Q: The target is the addiction module toxin RelE, from the Bacteroidota/Chlorobiota group: MAKRVIWSHQAHINRKEILQYWNERNKSNQYSRKLNELIKNAVIQISIFPKIGIPTDFEDVRCKTLKDYRIFYKEESDTISILSIWDCRKNPDEIKKIL

The starting design is a 79-residue minibinder: NDFEKEDLKTVKEVVKEQLDEYIKEAIKNGEKEKAKKLAKAKKRVSKMFEKLEKGAKNGGVDFDEALEKIFKIIYAALQ

The two are predicted to dock like this:
Amino acid sequence: MAKRVIWSHQAHINRKEILQYWNERNKSNQYSRKLNELIKNAVIQISIFPKIGIPTDFEDVRCKTLKDYRIFYKEESDTISILSIWDCRKNPDEIKKIL
Amino acid sequence: NDFEKEDLKTVKEVVKEQLDEYIKEAIKNGEKEKAKKLAKAKKRVSKMFEKLEKGAKNGGVDFDEALEKIFKIIYAALQ
Repeated sequence: MAKRVIWSHQAHINRKEILQYWNERNKSNQYSRKLNELIKNAVIQISIFPKIGIPTDFEDVRCKTLKDYRIFYKEESDTISILSIWDCRKNPDEIKKIL
Repeated sequence: NDFEKEDLKTVKEVVKEQLDEYIKEAIKNGEKEKAKKLAKAKKRVSKMFEKLEKGAKNGGVDFDEALEKIFKIIYAALQ
């Protein structure tokens, strides 16, 4: 029923870097732990409702917003591939490099 | 913010359509109890979306947390 989720290497790195950024900025893991729970829940939402994100210019790639981030993913027959997690405050032109 | 307002209407429609497909699949597979749980979840979630839409007009709504609650209900029904 829910599709199987595959985390790309890039998306794994993005998630790790995001959580690490907040740990260092706050000198605490309180917010990063909450953010990680929201990320996990957003991925579950995508696995159950693959069409929940908006379409992008890239074929079969959608994005779902979570706080200041966008989760880019690709829907396939039996799987959802999490492609990247992008910080909306960064330069938009760099999004092309990770998709 | 603007993305959340427009996305809420779209999210509601996507969720309702996908829940209908899950209910059809459960019935097709003879999973009568799962189909009942999903139908009950659909009704509850529809009311939660209506309440969320009204709350959005008044401001002060954290959509990410509200959607988290909605999807936890759906996920539980899918188990």

Where do they meet?

A: Binder helices 1 and 3 cover a hydrophobic patch formed by target M1, I44, I48, F49 and I52. Binder D62 and E68 form salt bridges with target K67 and K34. All structures and outcomes here are computed, not measured.

Q: With that design as the reference, is the binder mutation pair Q18L and Y75E an upgrade or a downgrade?

A: A predicted downgrade. Binder Q18 in helix 1 rests against target F49, and Y75 in helix 3 against target I44 and I48. The variant has no reliable pose; a charge beside those isoleucines may be unfavorable.

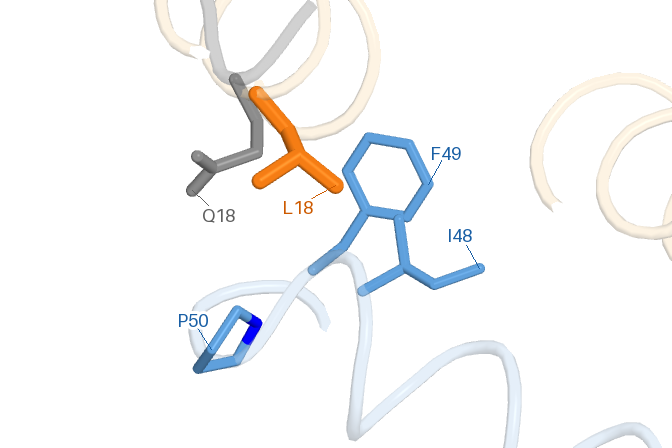
Q18L overlaid on the reference pose, old side chain gray and new orange, with target I48, F49 and P50 in blue. Dashes in these pictures mark polar contacts in a single prediction; the discussion ignores those that don't recur across predictions.

Q: Does F3Y with Y75I improve binding?

A: No, predicted binding stays about the same. Binder loop residue 3 keeps target T65 but loses I54, while the smaller, still hydrophobic I75 keeps target I48 but loses I44.

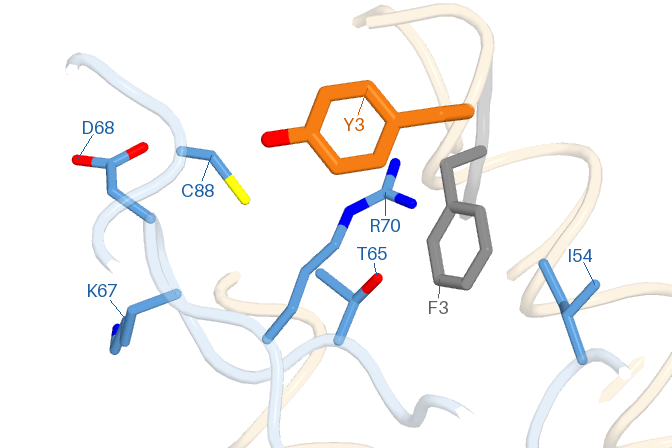
F3Y with target I54 and T65.

Q: How does V14D with V15F rank against the reference?

A: The reference is predicted to bind more strongly. These helix 1 valines touch target K51 and F49, respectively. The variant cannot be placed confidently, and either charge or bulk could be responsible.

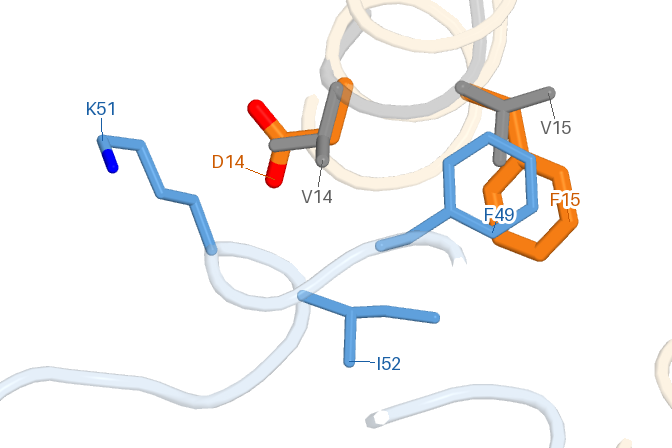
V14D and V15F overlaid on the reference pose, with target F49, K51 and I52.

Q: Would you expect V11I with Y75W to help?

A: No, modelled engagement seems unaffected. Both larger side chains preserve the hydrophobic contacts: helix 1 residue 11 with target I52, and residue 75 with target I44 and I48.

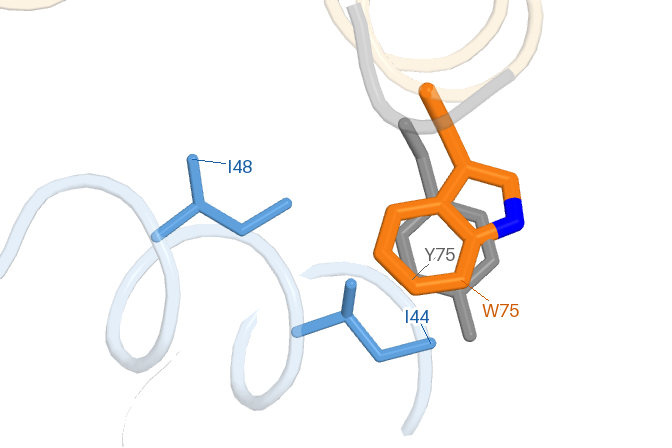
Y75W with target I44 and I48.

Q: What do Y22F and F71L do to affinity?

A: They lower predicted affinity. In helix 1, Y22F removes the hydroxyl that bonds to the backbone of target M1 and I48. In helix 3, F71L removes a ring lying against target Q45, F49 and I52. Without a dependable pose, the cause stays open.

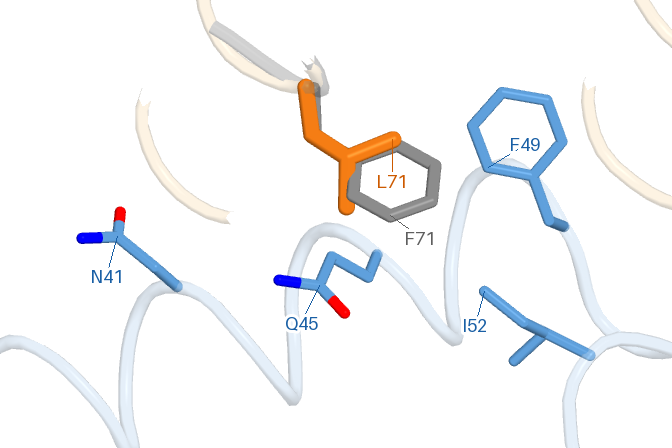
F71L with target Q45, F49 and I52.

Q: Is F3M with E68L an upgrade or a downgrade?

A: Neither; the prediction is a sideways move. Binder M3 makes no lasting contact. L68 in helix 3 still touches target N41 but cannot pair with target K34; binder E65 takes over that salt bridge, perhaps compensating.

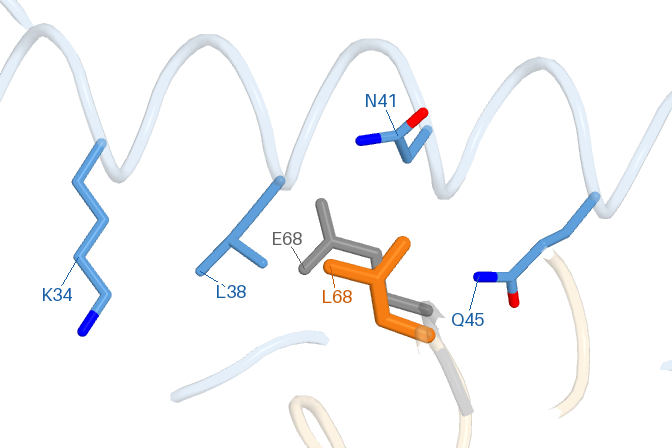
E68L with target K34 and N41.

Q: Does V11Y with Y22F bind better?

A: No, computed binding is about level. Binder F22 keeps its packing but loses its hydrogen bonds, while Y11 stays on target I52 and adds a hydrogen bond to target K64. The effects may offset each other.

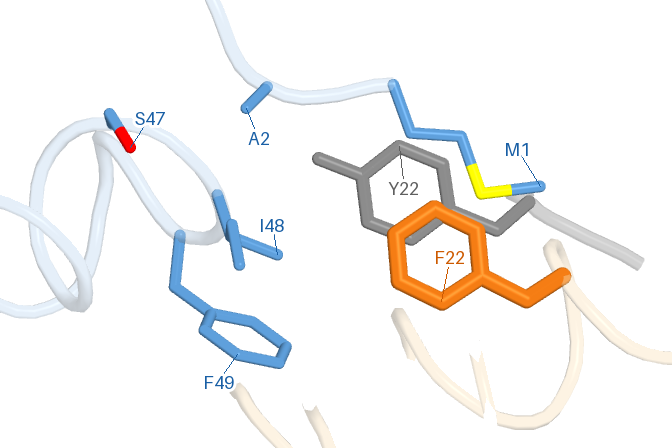
Y22F with target M1 and I48.

Q: Which binds more strongly, D64E with F71E or the reference?

A: The reference, by prediction. Binder D64 in helix 3 sits against target L66 and K67 and bonds to the latter's backbone. The variant's placement is uncertain, but a charge at 71 plausibly suits target F49 and I52 poorly.

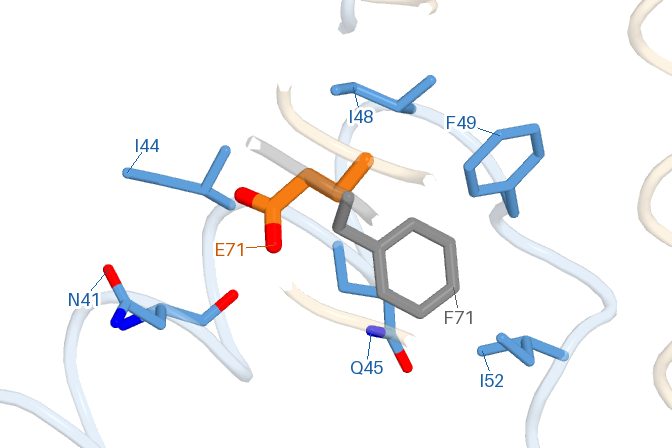
F71E with target Q45, F49 and I52.

Q: Should V11F with E65M help engagement?

A: No, it seems unaffected in the model. Binder F11 keeps target I52, and helix 3 residue 65 loses only a glancing contact with target K34. Binder D62 and D64 lose their polar links to target K67 without evident net cost.

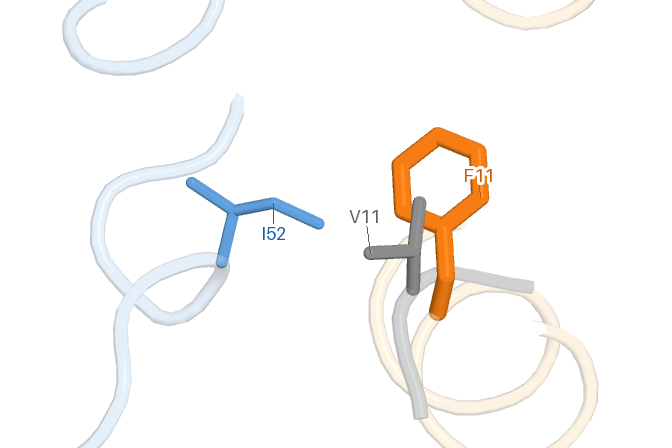
V11F with target I52.

Q: How do the binder mutations K34L and G55A affect affinity?

A: They raise predicted affinity, and this design becomes the reference. Both lie in helix 2: residue 34 only grazes target M1 before and after, and 55 makes no lasting contact, so their own contacts don't explain the gain. Alanine may steady the helix. Elsewhere, binder F3 gains target R70, and binder E4 and E6 reach target I54.

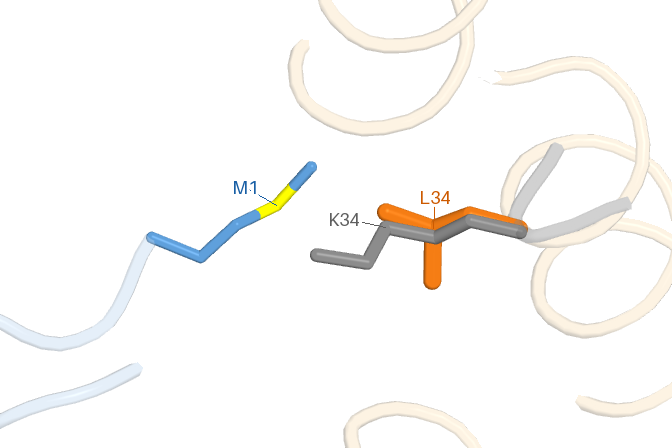
Binder K34L with target M1.

Q: Is adding D7L and Y22F an upgrade or a downgrade?

A: A computed downgrade. Helix 1 residue 7, previously without steady contact, now brushes target T65, and binder F22 again lacks the hydrogen bonds. The pose shifts, and the newly gained contacts of binder F3, E4 and E6 disappear.

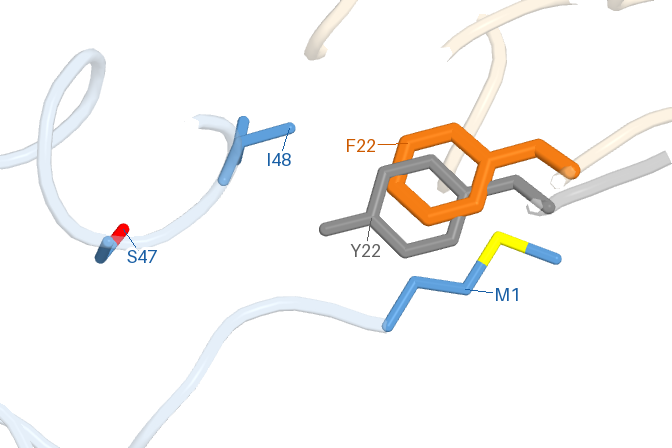
Y22F with target M1 and I48.

Q: Do E4T and F71T make it bind better?

A: Yes, predicted binding goes up, and both carry forward. Binder loop residue 4 loosens its contact with target I54. Residue 71 gives up target F49, gains N41 and I44, and hydrogen-bonds to Q45. A small polar side chain may suit those target amides, though neither mutation is tested alone.

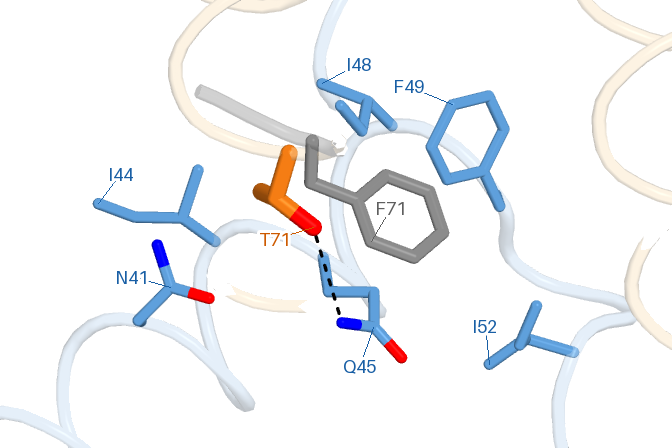
F71T with target N41, I44, Q45 and F49.

Q: How does T10H with L67Q rank against that reference?

A: The variant is predicted to be stronger and becomes the reference. Helix 1 residue 10, formerly without steady contact, now bonds to the backbone of target I52 and leans on I54. In helix 3, binder L67 only skimmed target N41, Q45 and K64; glutamine hydrogen-bonds to the last two. Both mutations plausibly supply partners for polar target groups.

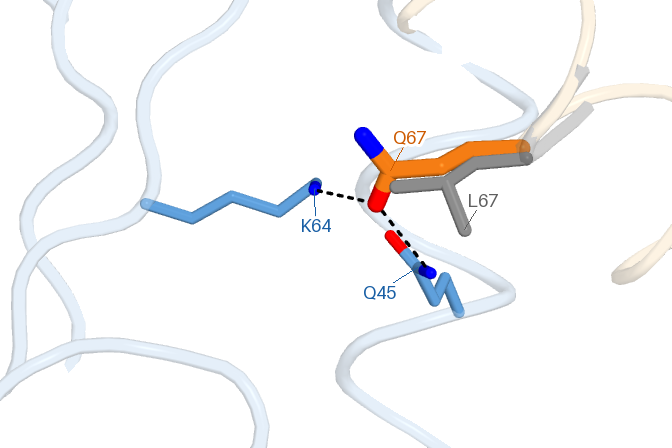
L67Q with target Q45 and K64.

Q: Would you expect D64R with K72S to help?

A: No, it is expected to hinder engagement. Binder R64 puts a positive charge near target K67, probably repelling it, and the salt bridge from binder D62 disappears. Shortening residue 72 in helix 3 also loses its contact with target N41.

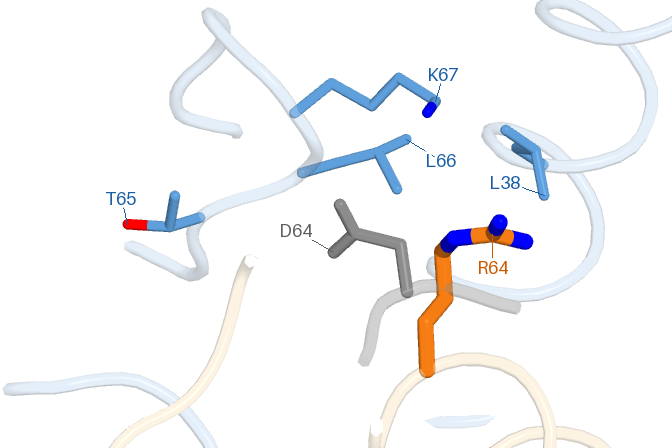
D64R with target L66 and K67.

Q: What do T71L and Y75R do to affinity?

A: They lower modelled affinity. Binder L71 keeps target Q45 but trades I44 for N41, and binder Q67 loses its bond to that glutamine. R75 gives up the tyrosine's packing against target I44 and I48, a surface unlikely to welcome charge.

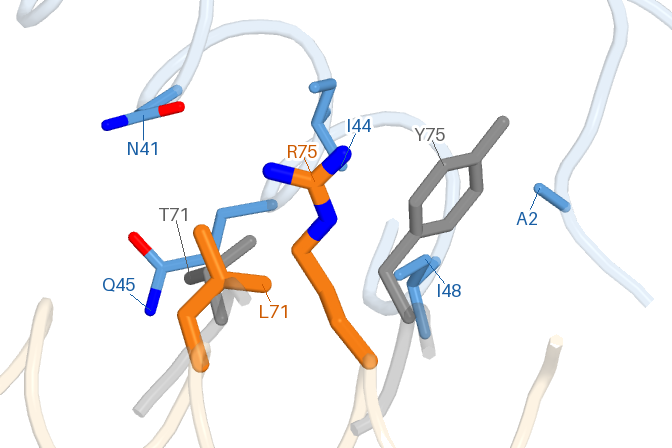
T71L and Y75R with target N41, I44, Q45 and I48.

Q: Is V11Y with T71L a step up or down?

A: A large predicted step down. Binder Y11 adds a hydrogen bond to target Q45, and L71 keeps target I44 and Q45. However, binder Q67 swaps its side-chain bond to target Q45 for a backbone one, and binder E68 and I74 lose target L38 and I48. Two larger residues may crowd this region.

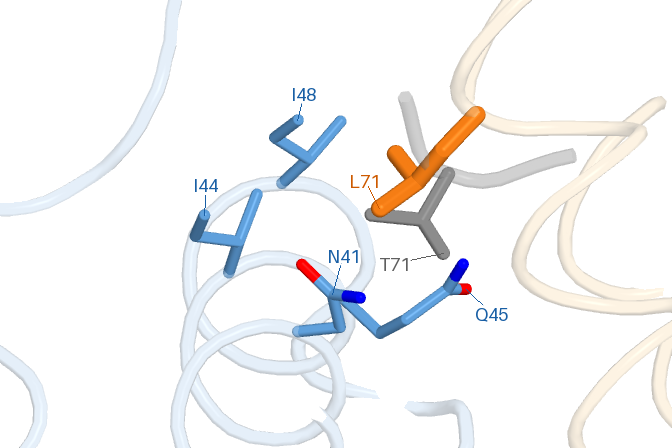
T71L with target I44 and Q45.

Q: Does E65S with T71V improve binding?

A: No, computed binding is far worse. Binder S65 loses the salt bridge to target K34. V71, threonine's size but without its hydroxyl, keeps target Q45 and loses I44. Binder D62 and D64 also lose contacts around target K67, so the blame cannot be assigned to one mutation.

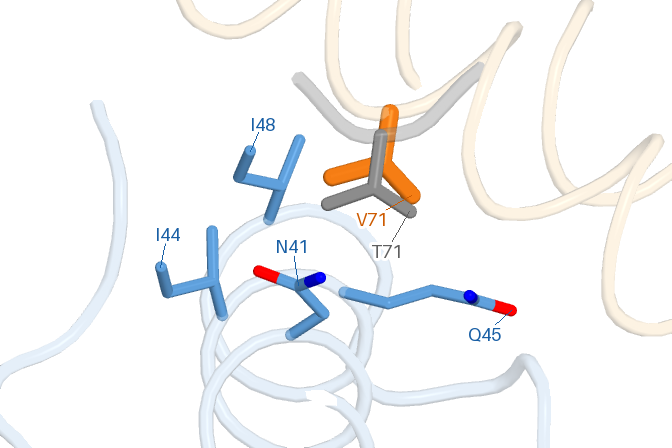
T71V with target I44 and Q45.

Q: Which is stronger, V15I with D64Y or the reference?

A: The reference has stronger predicted binding. Binder I15 keeps target F49 and Y64 keeps target L66 and K67, so their own contacts don't explain it. The cost may be indirect: binder D62 loses its salt bridge, and E68 leaves target L38.

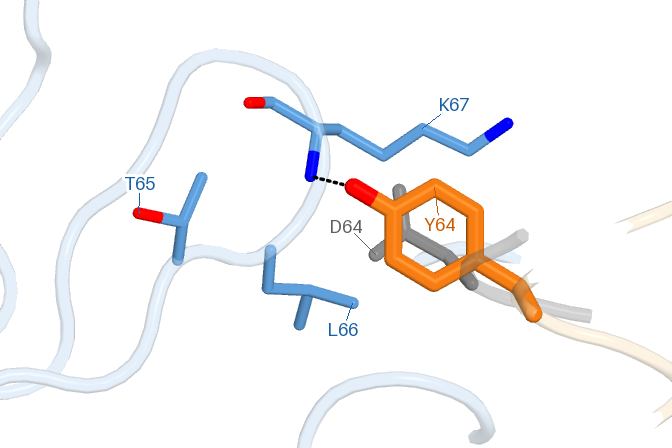
D64Y with target L66 and K67.

Q: Would L19V with T71P help engagement?

A: No, it is predicted to hinder it greatly. V19 in helix 1 makes fuller contact with target F49, but P71 loses target I44. Proline probably distorts helix 3, which could explain why binder D62 and D64 lose their usual bonds to target K67, although D64 gains a salt bridge there.

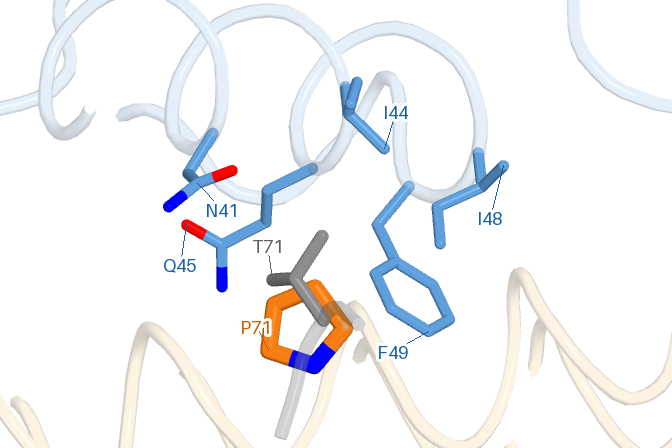
T71P with target I44 and Q45.

Q: Which design is best overall?

A: The one carrying E4T, T10H, K34L, G55A, L67Q and F71T. It has a confidently modelled interface and is predicted to bind far better than the start: NDFTKEDLKHVKEVVKEQLDEYIKEAIKNGEKELAKKLAKAKKRVSKMFEKLEKAAKNGGVDFDEAQEKITKIIYAALQ

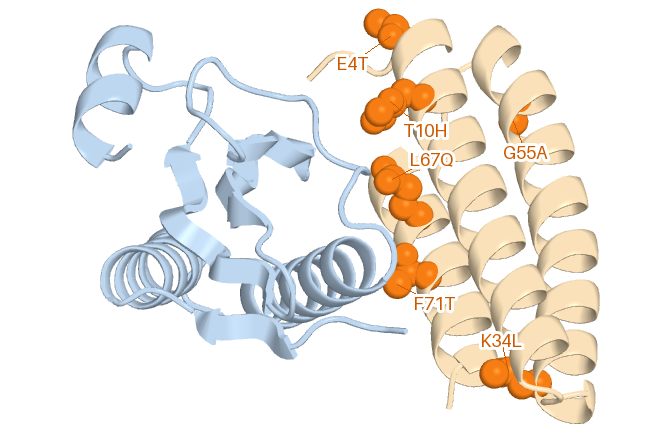
The final complex, target pale blue and binder pale orange, with side chains that differ from the start as orange spheres.

Q: What does this target want from a binder?

A: The predictions favor a covered hydrophobic patch: binder V11, V14, V15 and Q18 over target F49, K51 and I52, and binder Y22, I74, Y75 and L78 around target M1, I44 and I48. Positions 11 and 75 accept other hydrophobic side chains in the starting design, though that tolerance may depend on their neighbors.

Beside the patch, they favor polar partners: binder H10 and Y22 bonding to the target backbone, Q67 bridging target Q45 and K64, and a small threonine at 71. Acidic binder residues at 62, 64 and 65 suit target K67 and K34.

They disfavor designs with charge at binder 14, 71 or 75, a replacement for D64, or leucine, valine or proline at 71. Since the mutations come in pairs, each single-position preference remains an inference.